Designing a minibinder against FliW

A tryptophan, the only one in the bacterial flagellar assembly factor FliW, sits on a strand within a broad binding site formed largely by loops. The starting design against this target is a helical minibinder of 91 residues. Every structure and outcome here is a prediction, with no measured affinity behind it.

Target sequence: MKGDYRVKLFTSRFGEIDIEEDKLINFTQGLLGFPDVKRYIVLDHPNNPDIPLKWLQAIDDPDLAFVITDPLLFYPDYNPEIDEHDLKGLNITEAEDCGIISIVTIPHGEPEKMTANLQGPVLVNLRTREGKQIVLESDKYPLRYSLIKDIPVSKP

Starting binder: SRRARRIERIARQRNHDPFLRSDEDDMDDEEIRLFVYLALGMVQNNGGNPSVLRRARRLLKRLKKVLAKYNDPEFVKKNEKIFRRIEKILA

Co-folded model of the target and the binder:
């Protein structure tokens, strides 16, 4: 540790890794279904920075991580209406301070059927690193948004 | 709420947990397939965003290098077919 606050984290997927404490994300209410697990860190693929998947790894549970993505990579018009209560609860005052993450589900053996949860986005205040998973009140965005589409063979 | 409970149930379901390897030389069939499909998804849905397209091109280039060393001709042919689909969209 050389004053940049690197610590070791044990994970079941990646073994023991070095992390920076100032990159922790705190979910005061946890994620939906995991209310008691509150401290997470985003892990990138170590050798493939262009892969659009990352891991939201629990600090306090080596076995718990969520596959995540940036929904704008697959839905460029994604612009959920976030109510003021949730923004205030996260101390978000400007749009550029709000990070949005989607949890990805990958069915076993069928990666072409992977989906992102666009109805339950994970919000992060990029300045304070506070986070919350919210549930959108509208049906505009699907719970299981398919990340892979077939390409039309021809188009007039 | 009902939506919250649906999200909780999905979060707890057993899903494929892609074991992402740390080294290109250690990528297996399943990881290569996943990355090829992710590249396809980015270009199919992106609406022409240059930053996303550059990212997809870099990923495609890396995967071609991995496949050049791969010793399974049928698997290589299948993935090259998807590469051609990606390149057609990028044209």
């Amino acid at each position: 540790m050389k004053g940049d606050y690197r610590v070791k984290l044990f994970t079941s997927r990646f073994g023991e890794i070095d992390i920076e404490e100032d990159k922790l994300i705190n979910f005061t209410q946890g994620l939906l279904g995991f209310p008691d697990v509150k401290r997470y860190i985003v892990l990138d693929h170590p050798n493939n920075p262009d892969i659009p998947l990352k891991w939201l790894q629990a600090i306090d549970d080596p076995d718990l991580a969520f596959v995540i993505t940036d929904p704008l990579l697959f839905y460029p018009d994604y612009n959920p209406e976030i109510d003021e209560h949730d923004l205030k609860g996260l101390n978000i005052t400007e749009a550029e301070d709000c990070g949005i993450i989607s949890i990805v589900t990958i069915p076993h053996g069928e990666p072409e059927k992977m989906t992102a949860n666009l109805q339950g986005p994970v919000l992060v205040n990029l300045r304070t690193r506070e986070g919350k998973q919210i549930v959108l009140e509208s049906d505009k965005y699907p719970l299981r948004y398919s990340l892979i589409k077939d390409i039309p063979v021809s188009k007039p | 709420s009902r939506r919250a409970r649906r999200i909780e149930r999905i979060a707890r379901q057993r899903n494929h947990d892609p074991f992402l390897r740390s080294d290109e030389d250690d990528m297996d069939d399943e990881e290569i397939r996943l990355f090829v499909y992710l590249a396809l998804g980015m270009v199919q849905n992106n609406g022409g965003n240059p930053s996303v397209l550059r990212r997809a091109r870099r990923l495609l280039k890396r995967l071609k290098k991995v496949l050049a060393k791969y010793n399974d001709p049928e698997f290589v042919k299948k993935n090259e077919k998807i590469f051609r689909r990606i390149e057609k969209i990028l044209a």

Each variant mutates the binder and is compared with the current lead, initially the starting design.

What does D17R/M42W do? Binder loop residue Asp17 touches target Trp55 and forms a salt bridge with Arg13, while Met42 in helix 2 rests on target Pro52 and Phe74. The variant is a far poorer predicted binder, with no reliable placement on the target. Charge repulsion from Arg13 or crowding by the tryptophan could be responsible.

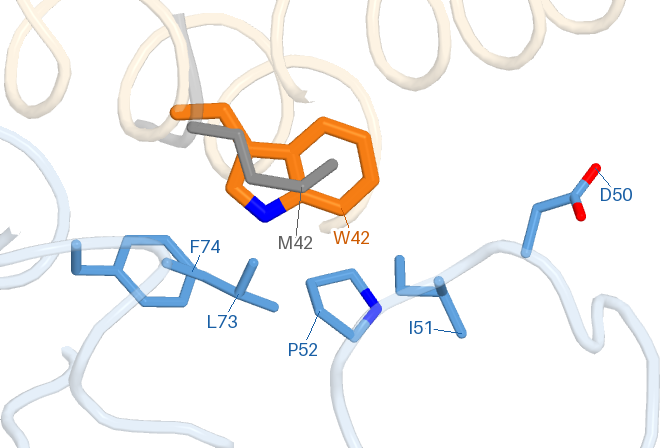
M42W beside target Pro52 and Phe74, with the old side chain gray, the new one orange and target residues blue. Only one of the repeated predictions is pictured each time, with dashes for its possible hydrogen bonds; the description keeps to bonds found in a majority of the models.

How does E31K fare, given that Glu31 in helix 2 has no lasting target contact? It ranks lower. The lysine also finds no partner, and binder Arg33 loses its hydrogen bond to the backbone of target Gly109. The charge reversal may act indirectly, but the contacts leave the cause unclear.

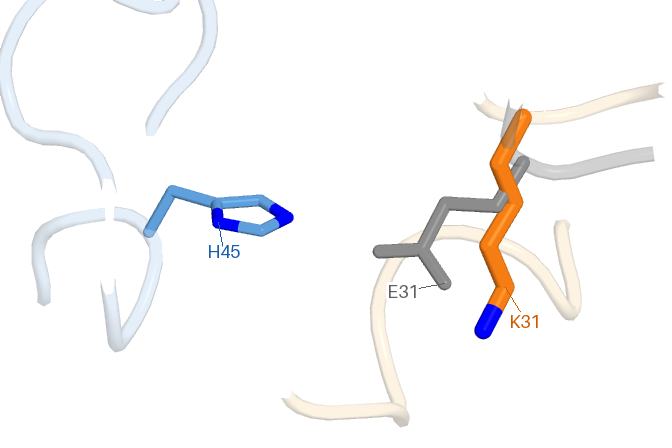
E31K with target His45.

What follows from A11N/N46S? Ala11 in helix 1 grazes target Leu32, Phe34 and Phe66, and loop residue Asn46 grazes target Leu73 and Pro76. The pair is computed to be favorable and becomes the current lead. Asn11 lies against both phenylalanines and hydrogen bonds to target Gln133 and the Leu32 backbone, while Ser46 stays peripheral. An amide filling space and satisfying polar groups is the likelier explanation, though neither mutation is tested alone.

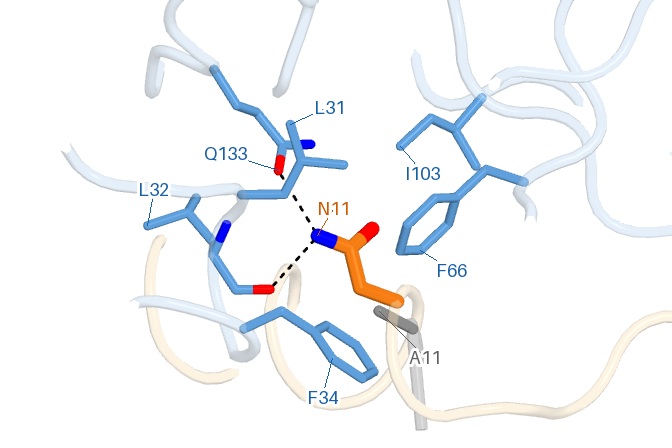
A11N among target Leu32, Phe34, Phe66 and Gln133.

What is the effect of G47P/R55Q? Loop residue Gly47 brushes target Pro76, and Arg55 in helix 3 hydrogen bonds to the backbone of target Pro49, Asp50 and Ile51. The rank is about the same, so the lead stays. Pro47 makes no lasting contact, but Gln55 keeps the bond to Asp50, suggesting that a neutral donor can serve here.

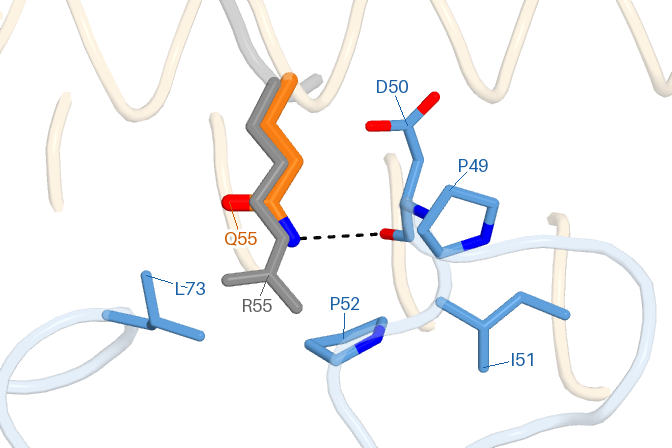
R55Q beside target Pro49, Asp50 and Ile51.

How does helix 1 respond to A4W/E8Y? Ala4 lightly touches target Leu32 and Val135, and Glu8 lies against target Leu32 and Gly33. The modelled interaction gets much weaker. Neither aromatic residue holds a target contact, and binder Asn11 loses target Phe34 and Phe66. The added bulk probably unseats the helix.

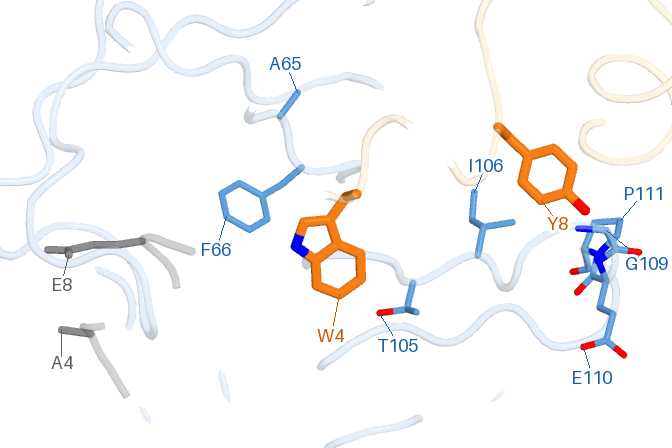
A4W/E8Y, with the old binder laid onto the new pose, and target residues including Phe66, Thr105 and Ile106.

What about R58N/L59H in helix 3? Arg58 forms a salt bridge with target Asp50, and Leu59 skims the same target loop. The variant ranks lower. His59 hydrogen bonds to target Asn48 and touches Ile51, but the salt bridge disappears and binder Arg55 lets go of Asp50. A looser hold on that aspartate may outweigh the gains.

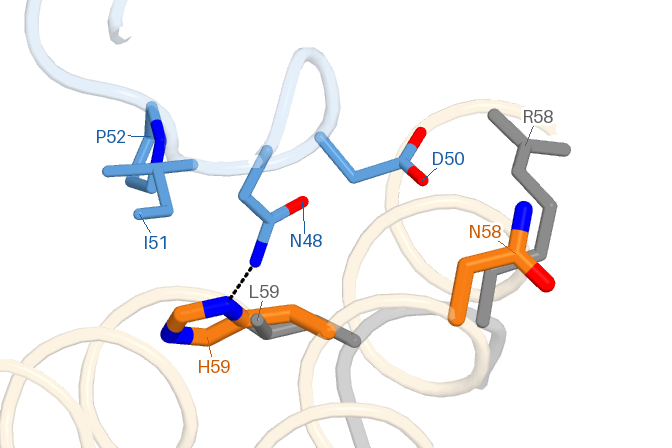
R58N/L59H with target Asn48, Asp50 and Ile51.

What happens with E24L/E30N? Loop residue Glu24 only brushes target Asn48, and Glu30 in helix 2 has no regular partner. Predicted binding is essentially unchanged. Leu24 settles against Asn48 and Asn30 remains free, so these acidic side chains seem to contribute little.

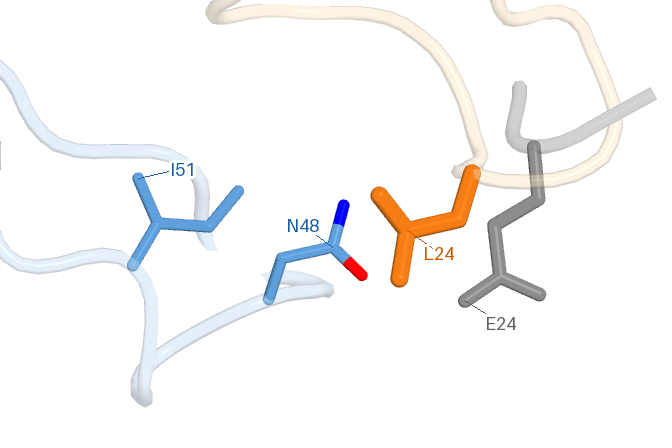
E24L near target Asn48 and Ile51.

Where does N49S leave the design? Asn49 lies in a binder loop without persistent target contact. The rank holds about level. Serine likewise stays clear of the target, as might be expected of a small polar swap outside the interface.

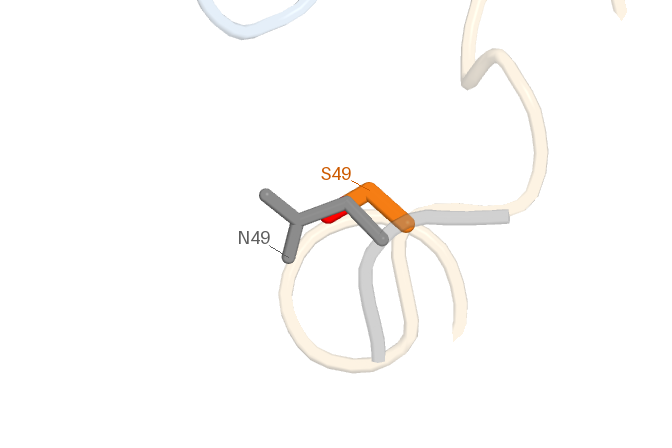
N49S, with no target residue close enough to draw.

What comes of R21Q, at a loop position that grazes target His45? The modelled interaction stays much the same. Gln21 grazes target Asn47 instead, apparently trading one marginal contact for another.

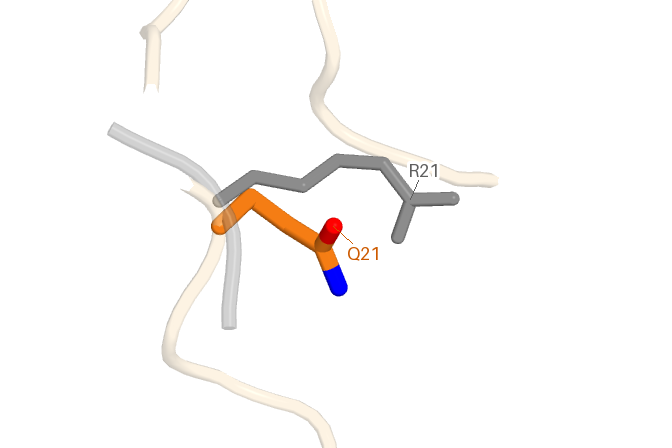
R21Q, with no target residue near enough to show.

What does M42L change, where the methionine rests on target Pro52 and Phe74? It gives a better predicted binder and is carried forward. Leucine keeps both partners, while binder Phe35 gains contact with target His45 and binder Leu59 with target Ile51. A shorter, less flexible hydrophobic side chain may seat the helices better on this patch.

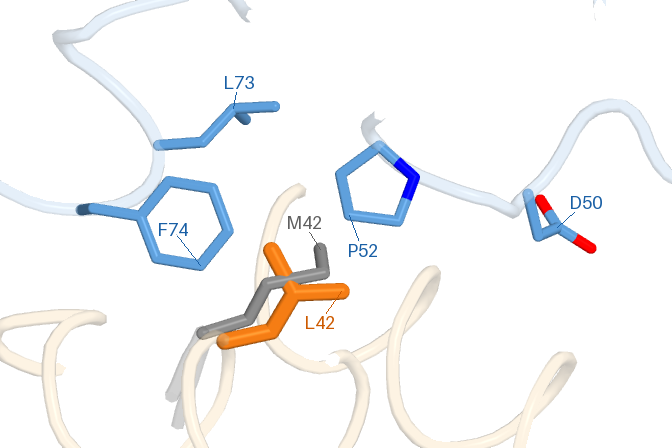
M42L against target Pro52 and Phe74.

How does L42Y/R62L compare? Leu42 contacts target Pro52 and Phe74, and Arg62 in helix 3 touches target Asn48 and hydrogen bonds to the Asn47 backbone. The pair is computed to be strongly unfavorable. Tyr42 bonds to the backbone of target Asp50 but loses Phe74, and Leu62 cannot supply the arginine's hydrogen bond. As with tryptophan earlier, a large ring may fit poorly at 42, although both results involve a second mutation.

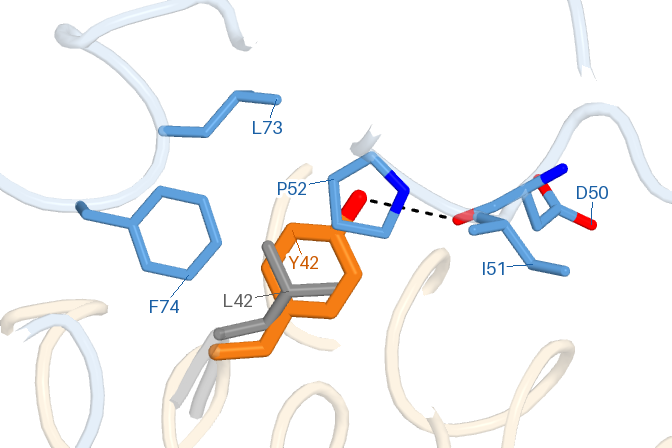
L42Y with target Asp50, Pro52 and Phe74.

What does E24P bring, with Glu24 now lacking a consistent target contact? The variant ranks about even with the current lead and is not kept. Pro24 touches target Asn47, but like leucine before it shows no clear benefit, which suggests a tolerant position.

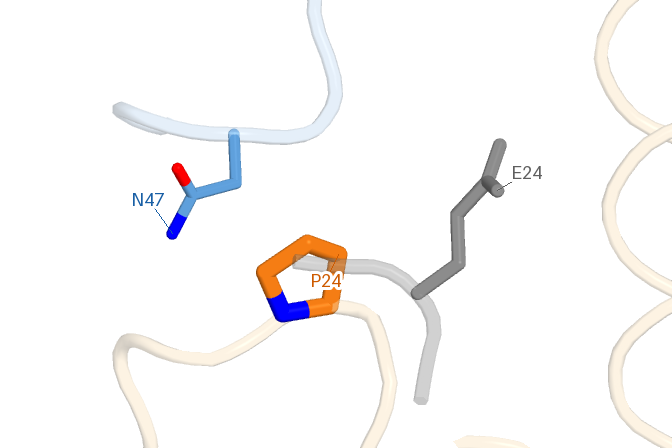
E24P next to target Asn47.

What is the result of R3K/F19D? Arg3 in helix 1 touches target Val135, hydrogen bonds to the backbone of Leu136 and Glu137, and forms a salt bridge with Asp139. Loop residue Phe19 has no stable partner. The modelled interaction gets stronger, and this becomes the current lead. Lys3 retains those bonds and also touches target Gln119, while Asp19 grazes target Arg13. A neater fit for lysine or an acid near that arginine could help, but the two effects cannot be separated.

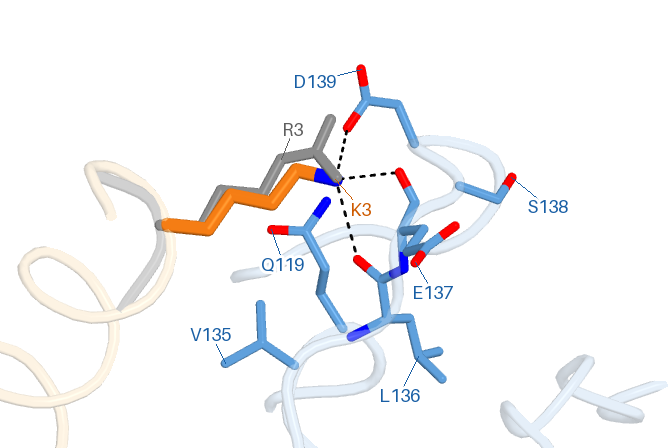
R3K with target Gln119, Val135, Leu136, Glu137 and Asp139.

How does H16T fare? Loop residue His16 pairs backbone to backbone with target Ile106, and both touches and hydrogen bonds to target His108. The mutation is computed to be unfavorable. Thr16 only skims these residues, and binder Asn15 and Asp17 lose hydrogen bonds to target Val104 and Trp55, respectively. The shorter, branched side chain seems to disturb this whole stretch of loop.

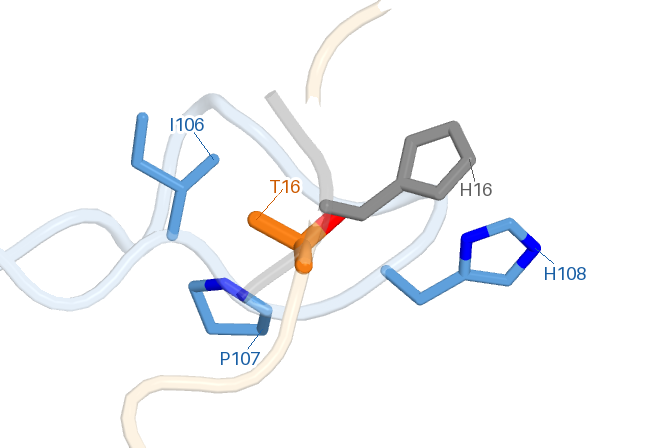
H16T beside target Ile106 and His108.

What follows from L38F/R55D? Leu38 in helix 2 nestles against target Pro52, Leu53 and Met114, and Arg55 hydrogen bonds to the backbone of target Asp50 and Ile51. The variant ranks far lower. Phe38 keeps the leucine's partners and adds target Phe74, but Asp55 loses the hydrogen bonds. Unlike glutamine, aspartate is no donor and may repel Asp50, though crowding by Phe38 could also contribute.

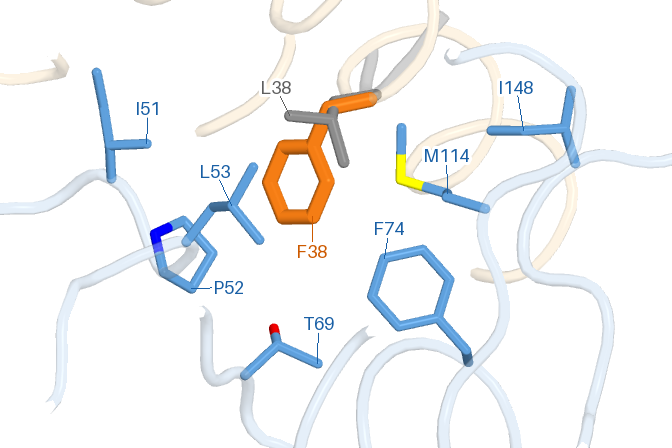
L38F among target Pro52, Leu53, Phe74 and Met114.

What does N45R do in helix 2? Asn45 touches target Phe74 and hydrogen bonds to Tyr145 and the Leu147 backbone. Predicted binding hardly moves, and the lead stays. Arg45 keeps Phe74 and Tyr145 and bonds to the backbone of target Ser146 instead. It also approaches the positive target Lys149, which may offset any gain.

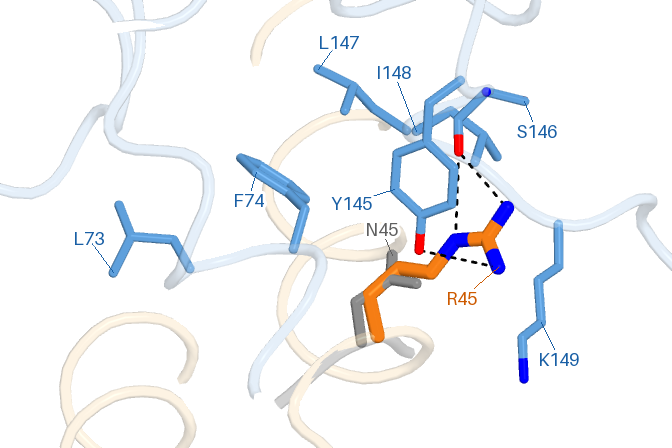
N45R with target Phe74, Tyr145, Ser146 and Lys149.

What is the effect of E31K/R58Y? In the current lead, Glu31 hydrogen bonds to target His45 and Arg58 forms a salt bridge with target Asp50. This is a much poorer predicted binder. Lys31 has no partner, Tyr58 merely touches Asp50, and binder Asn15 loses its bonds to the backbone of target Val104 and Ile106. E31K was unfavorable alone on an earlier lead, and losing the salt bridge plausibly adds to the cost.

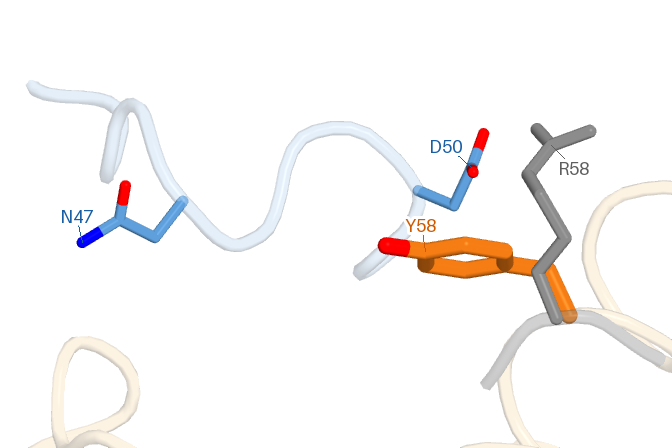
R58Y near target Asn47 and Asp50.

The best design overall carries R3K/A11N/F19D/M42L/N46S. It ranks far higher than the start, and its interface is predicted with confidence.

Final binder: SRKARRIERINRQRNHDPDLRSDEDDMDDEEIRLFVYLALGLVQNSGGNPSVLRRARRLLKRLKKVLAKYNDPEFVKKNEKIFRRIEKILA

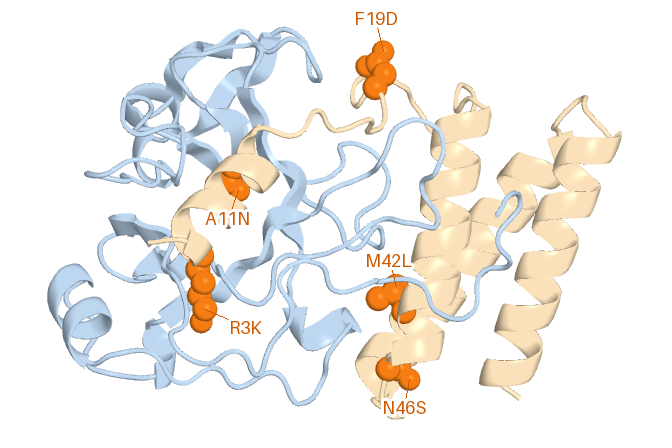
The final complex, with the target pale blue, the binder pale orange and side chains that differ from the start as orange spheres.

For this target, the predictions favor a positive side chain at binder position 3, facing target Asp139, and an amide at 11, reaching target Gln133 and the Leu32 backbone. In the following loop, they favor keeping His16 against target Ile106 and His108, and Asp17 by target Arg13 and Trp55. Helix 2 does best with glutamate at 31 and leucines at 38 and 42, which cover the hydrophobic surface of target Pro52, Leu53, Phe74 and Met114. Helix 3 suits the target loop around Asp50 with a hydrogen bond donor at 55 and arginines at 58 and 62.

Binder positions 21, 24, 30, 45 and 49 appear to tolerate the substitutions tried. The predictions argue against lysine at 31 and threonine at 16. With less certainty, since these come from paired mutations, they also argue against large rings at 4, 8, 38 and 42, charge reversal at 17 or 55, and removal of the arginine at 58 or 62.